Designing a nanobody against a Tumebacillus STAS domain

The target was a STAS domain-containing protein from Tumebacillus, possibly a single domain of a longer chain.

Target sequence: MLQYRLDVDTNRIYGERAEEILSSQHTHSLERLLPLTKPGFTVLIDLSKLNPEHLTLLTDNHPILLDYGVKRCAYLSSDYGTLGVLMKELRKRVAPPVERGYFTRRHDALRFLIEEKVEYAQ

The site spanned a helical face (Y80, L83, M87, R91), a neighbouring strand (R100 to F103) and residues toward the C-terminus, including F112 and E115. The binder was a nanobody of 125 residues, numbered sequentially rather than by an antibody scheme.

Starting sequence: DVQLVESGGGLVNPGGSLRLSCAASGRTSGPINFGWFRQAPGKEREFVVAINGNGRTKDAVSLEGRFTISRDNAKNTVYLQINSLRPEDTAVYYCASTSEYLSIPLLTEGFFEYWGQGTLVTVSS

The two are predicted to dock like this:
Amino acid sequence: MLQYRLDVDTNRIYGERAEEILSSQHTHSLERLLPLTKPGFTVLIDLSKLNPEHLTLLTDNHPILLDYGVKRCAYLSSDYGTLGVLMKELRKRVAPPVERGYFTRRHDALRFLIEEKVEYAQ
Amino acid sequence: DVQLVESGGGLVNPGGSLRLSCAASGRTSGPINFGWFRQAPGKEREFVVAINGNGRTKDAVSLEGRFTISRDNAKNTVYLQINSLRPEDTAVYYCASTSEYLSIPLLTEGFFEYWGQGTLVTVSS
Repeated sequence: MLQYRLDVDTNRIYGERAEEILSSQHTHSLERLLPLTKPGFTVLIDLSKLNPEHLTLLTDNHPILLDYGVKRCAYLSSDYGTLGVLMKELRKRVAPPVERGYFTRRHDALRFLIEEKVEYAQ
Repeated sequence: DVQLVESGGGLVNPGGSLRLSCAASGRTSGPINFGWFRQAPGKEREFVVAINGNGRTKDAVSLEGRFTISRDNAKNTVYLQINSLRPEDTAVYYCASTSEYLSIPLLTEGFFEYWGQGTLVTVSS
């Protein structure tokens, strides 16, 4: 199951696989979190432990992110195959593009979500 | 949709240099990633070099640094500088791009969405 949390200070939603049911008491459904975001929010989805079935859920939820004004979505996995499958599915199903990025390292994903341009990385 | 048009191919002598260009046009929100690939007669298309939206590059190690990618965002154009040309560099060279940001390890053929028609480079034997 994919679990979500909102970091209000950064205006960012994080999604990842729930490790256990007990850990989910600090997470919420995407529908409960989206009204708490501000337009221009960002999303980071960690796919590293997801089953292929969870990819359909991600593609189905993408339109609601657009309704709430998402700016950027980052998808993170060490498995290139998973990233490739998700990318192809999102290209098929999602109309006008939100800025999407695909990453193998969390640092690179966060940098993409934070920075407008990364010409002269300090 | 994005259109990619390569130019600059031709006949060159061994040891020479050549600069290929790839002009991008159409619906772009700012090209994110570009790559150069090549296909020699009778061979599979292979990765040459790529540049991501942050300007970071990845090249094929087997090409020994002879291939350099650069981009001019103001002109929406990407370049491939080929140095120390060898007869085995004879191939059709393809420009490719994607509308999504890709980290360096993902700059591979399967992640590129748009492709040019190619430009032929012939290195005389």

All structures and binding outcomes here were computed, and none was checked by experiment. At the start, the binder's CDR3 loop paired its backbone with the target strand and laid side chains against the helical face. Each variant was built on the best design so far, called the reference, and compared with it.

1. With S103A and F111N in place, the target was predicted to be engaged better than by the starting design. Binder A103 kept the backbone pairing with target Y102 and traded serine's hydrogen bond to target T104 for contact with target F103, a ring that suits a methyl group. Binder N111 gave up target L83 and G84 but still touched M87 and hydrogen-bonded to R91 through its backbone. Neither substitution could be credited alone, and both entered the reference.

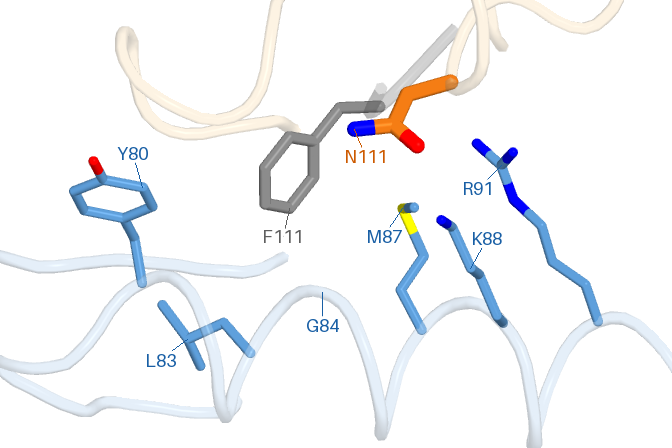
F111N beside target L83, G84, M87 and R91, with the old side chain gray, the new one orange and target residues blue. Here and below, any dashes link polar atoms that lie close in one sampled model; the description keeps to bonds found in a majority of the models.

2. The prediction was that G55L and E113Y together weakened binding. In CDR2, L55 gained contact with target Y120. In CDR3, Y113 still lay against target R91 but could not form glutamate's salt bridge, and binder E100 lost a hydrogen bond to target Y102. These polar losses plausibly outweighed the new contact, and the reference stood.

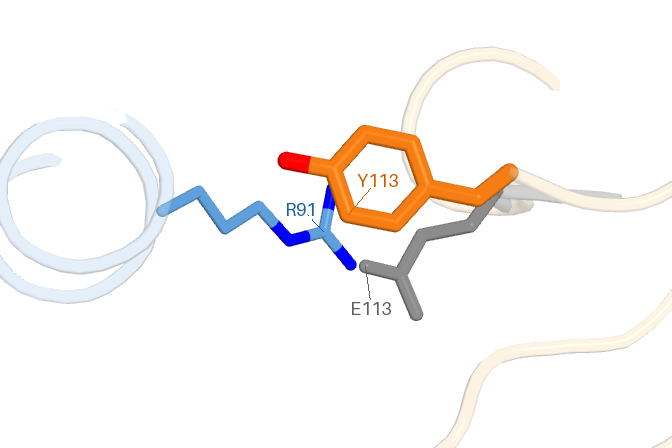
E113Y beside target R91.

3. In the G55D mutant, modelled binding was essentially preserved. Neither glycine nor aspartate made steady contact with the target, so the added charge apparently had no partner. The substitution was not kept.

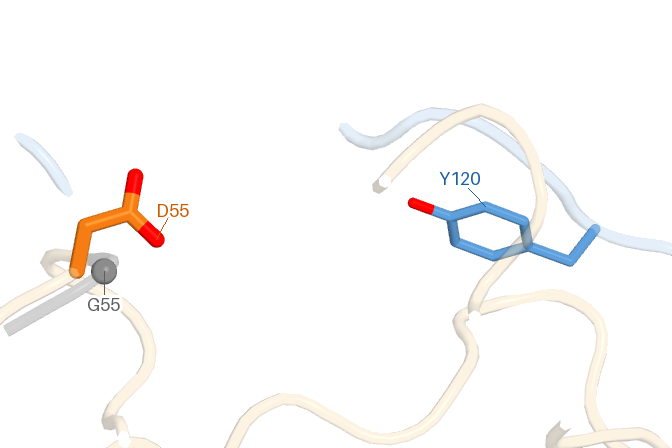
G55D with target Y120.

4. With G30L, G53V and R56F, predicted engagement was far worse than the reference's. L30 in CDR1 and V53 in CDR2 only grazed the target, both at Y120. Binder R56 had formed a salt bridge with target D108, though close to the like-charged target R105, whereas F56 found no steady partner. Losing that bridge may have hurt, as may replacing two flexible glycines. All three were dropped.

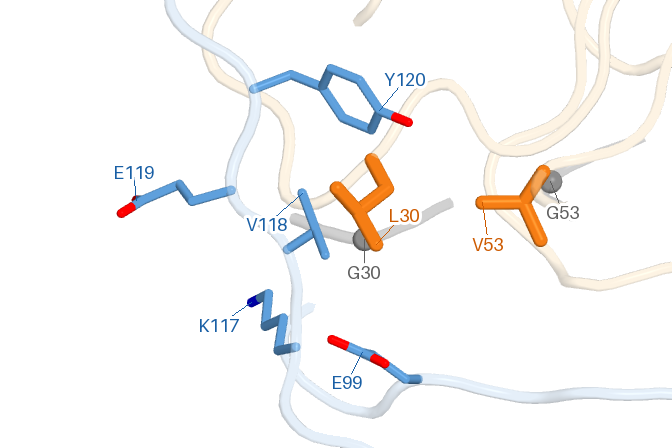
G30L and G53V near target E99 and Y120, with the old binder laid onto the new pose.

5. G55Y with A103F was expected to weaken binding greatly, and the binder could no longer be placed reliably. Position 55 had made no steady contact, but binder A103 had sat against target F103, within the paired strands. A bulky ring there might have disrupted the pairing, although the tyrosine could also have contributed. The reference was retained.

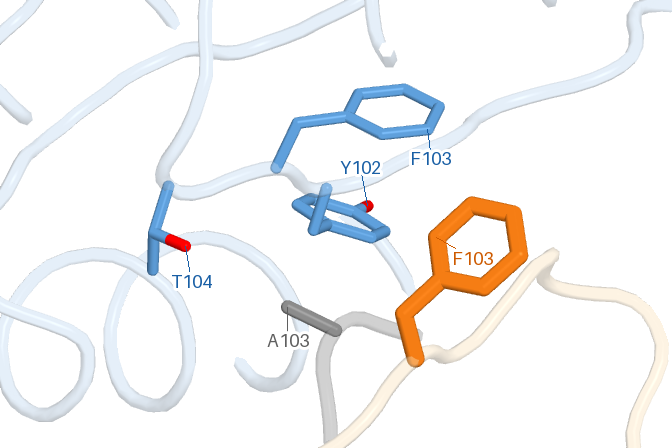
A103F beside target Y102, F103 and T104.

6. In the L106V mutant, computed binding was sharply diminished, and no dependable pose emerged. Binder L106 had rested against target Y80 and L83. Valine is also hydrophobic, but it is shorter and branches next to the backbone, so it probably could not fill the same patch. Leucine stayed.

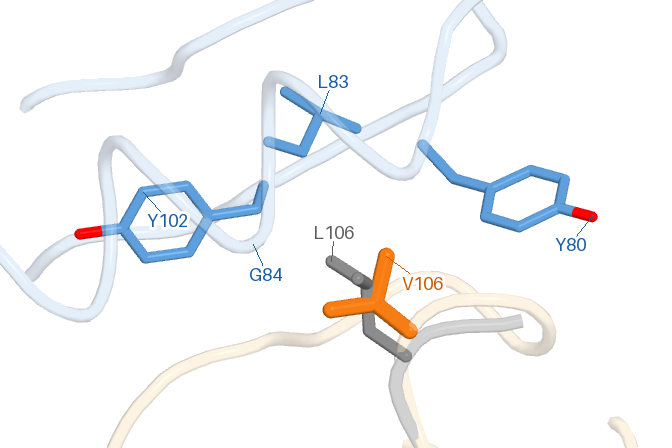
L106V among target Y80, L83, G84 and Y102.

7. With P31D and T98S, the target was predicted to be engaged about as well as by the reference. In CDR1, D31 lost proline's contact with target F112 and sat near the like-charged target E115. In CDR3, S98 kept threonine's hydrogen bond to target R91, suggesting that either hydroxyl could serve. Neither substitution was kept.

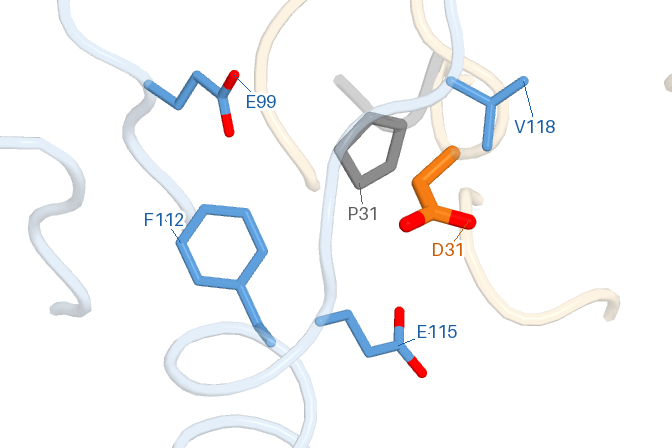
P31D near target F112 and E115.

8. The model suggested that P31I strengthened binding. The isoleucine itself made no steady target contact, where proline had touched target F112. Instead the pose shifted: binder S99 gained a backbone hydrogen bond to target R91 and binder L102 met target Y102, while binder E100 lost its hydrogen bond to that tyrosine. The benefit therefore seemed indirect, perhaps from freeing the CDR1 backbone. This variant became the reference.

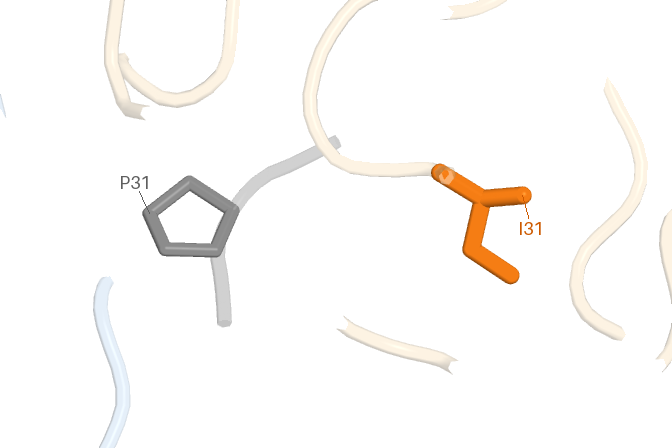
P31I, with the old binder laid onto the new pose and no target residue near enough to draw.

9. In the T98V mutant, predicted binding fell steeply. Valine has nearly threonine's shape but lacks its hydroxyl, and the hydrogen bond to target R91 gave way to a faint touch. Binder S99 also lost its bond to that arginine, and binder L102 left target M87. Since serine had been tolerated, the hydroxyl was probably what mattered. Threonine stayed.

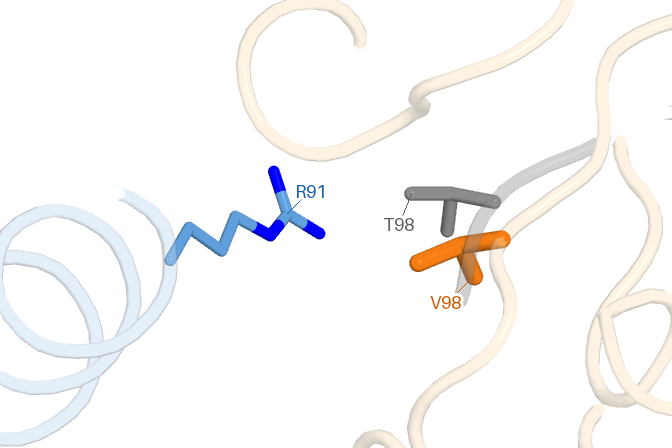
T98V beside target R91.

10. With Y101R, modelled engagement roughly matched the reference's. The arginine kept the backbone hydrogen bonds to target R100 and Y102, and its long side chain still lay against target F103 and F112. In a shifted pose, it lost target V118 and gained a salt bridge with target E115, apparently an even trade. The reference did not change.

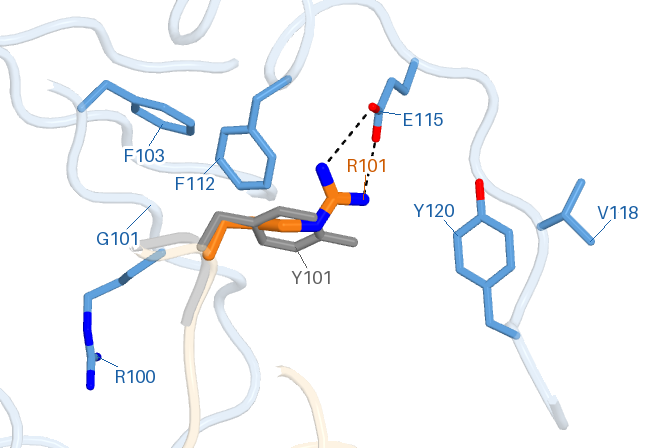
Y101R among target R100, F103, F112, E115 and V118.

11. P105I was predicted to leave binding about unchanged. Isoleucine covered target Y80 as proline had, suggesting that either nonpolar side chain suited that ring. Elsewhere, binder N111 gained a hydrogen bond to target K88, and binder A103 lost contact with target T104. Proline was retained.

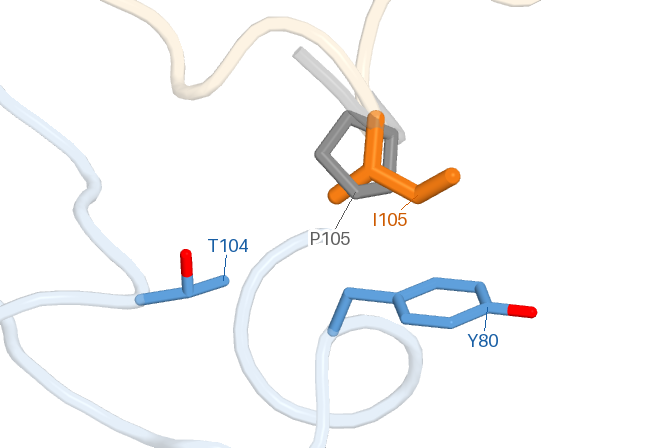
P105I beside target Y80 and T104.

12. In the G55N and E100P mutant, expected binding was severely diminished, and the pose became uncertain. Binder G55 had only brushed target Y120, whereas binder E100 had formed salt bridges with target R91 and R100. Proline removes that charge and constrains the backbone beside the strand pairing, making it the likelier cause, though it was not tested alone. Both were discarded.

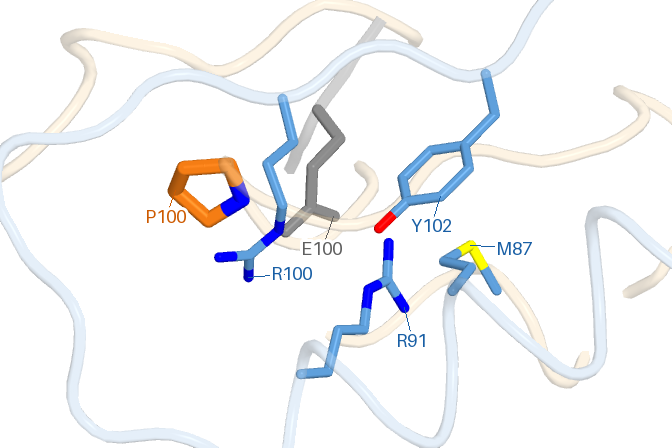
E100P among target M87, R91, R100 and Y102, with the variant laid onto the earlier design's pose.

13. With N54D, K58Y and P105G, the target was predicted to be engaged worse than by the reference. In CDR2, D54 only skimmed target R111 and E115, and position 58 stayed out of steady contact. Binder G105 made a backbone hydrogen bond to target Y80 but had no side chain to cover the ring. Binder S99 and L102 also lost their contacts with target R91 and M87, respectively. A looser CDR3 was one possible explanation, and none of the three was kept.

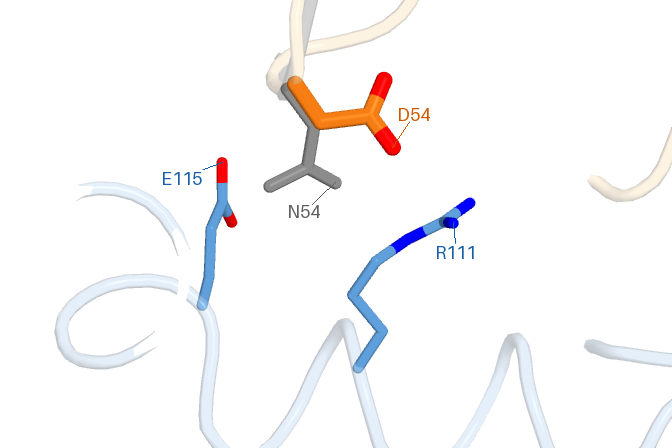
N54D near target R111 and E115, with the old binder laid onto the new pose.

14. The prediction was that N111Q greatly weakened binding, and the binder had no trustworthy placement. Binder N111 had touched target M87 and bonded to target R91 through its backbone. Glutamine is just one methylene longer, and the bulkier phenylalanine had fitted in the starting design, so neither size nor the contacts explained the result. Asparagine stayed.

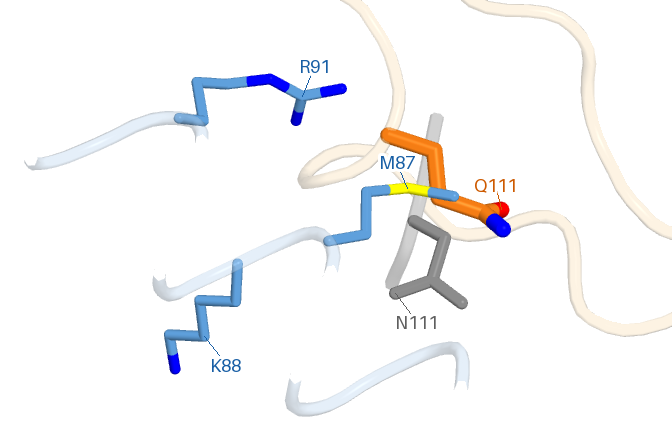
N111Q near target M87, K88 and R91.

15. In the Y101R, L106M and T108R mutant, computed binding was enhanced. Binder R101 again formed a salt bridge with target E115. The long, flexible M106 kept target Y80 and L83 and also reached M87 and Y102, while binder R108 made no steady contact. The pose shifted, bringing binder I32 against target Y120 and binder N54 into a hydrogen bond with target E115, while binder R56 lost its bridge to target D108. Y101R alone had been neutral, so methionine's wider reach was a plausible but unproven source of the gain. All three were kept.

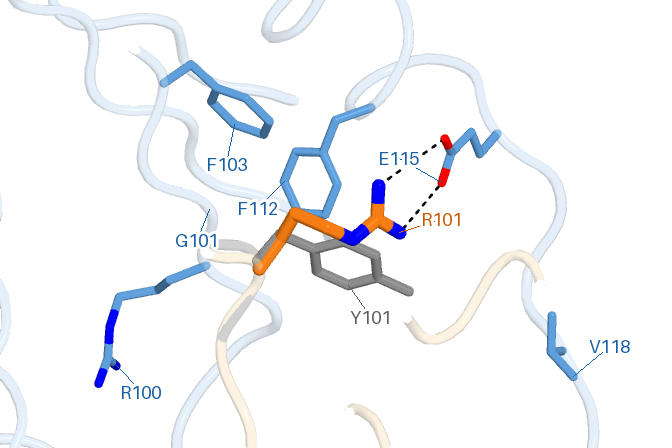
Y101R among target R100, F103, F112 and E115.

That variant was the best overall, carrying P31I, Y101R, S103A, L106M, T108R and F111N. It was predicted to bind far better than the starting design, with a confidently modelled interface.

Final sequence: DVQLVESGGGLVNPGGSLRLSCAASGRTSGIINFGWFRQAPGKEREFVVAINGNGRTKDAVSLEGRFTISRDNAKNTVYLQINSLRPEDTAVYYCASTSERLAIPMLREGNFEYWGQGTLVTVSS

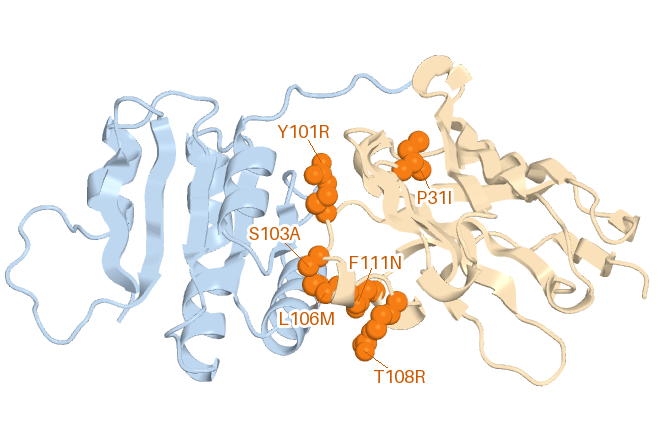
The final complex, with the target pale blue, the binder pale orange and side chains that differ from the start as orange spheres.

For this target, the predictions favored an interface carried by CDR3. Binder positions 101 and 103 paired with the target strand, with tyrosine or arginine at 101 and a small residue at 103. Around target R91, the favored residues were a hydroxyl-bearing side chain at 98, glutamates at 100 and 113, and asparagine at 111. The target's Y80 and L83 patch suited proline or isoleucine at 105 and leucine or methionine at 106. In CDR1, isoleucine at 31 seemed to help indirectly.

The predictions argued most clearly against valine at 98 or 106 and glutamine at 111. Variants that removed either glutamate, enlarged 103, put glycine at 105 or added hydrophobic bulk to CDR2 also fared worse, although each of those changes came with others.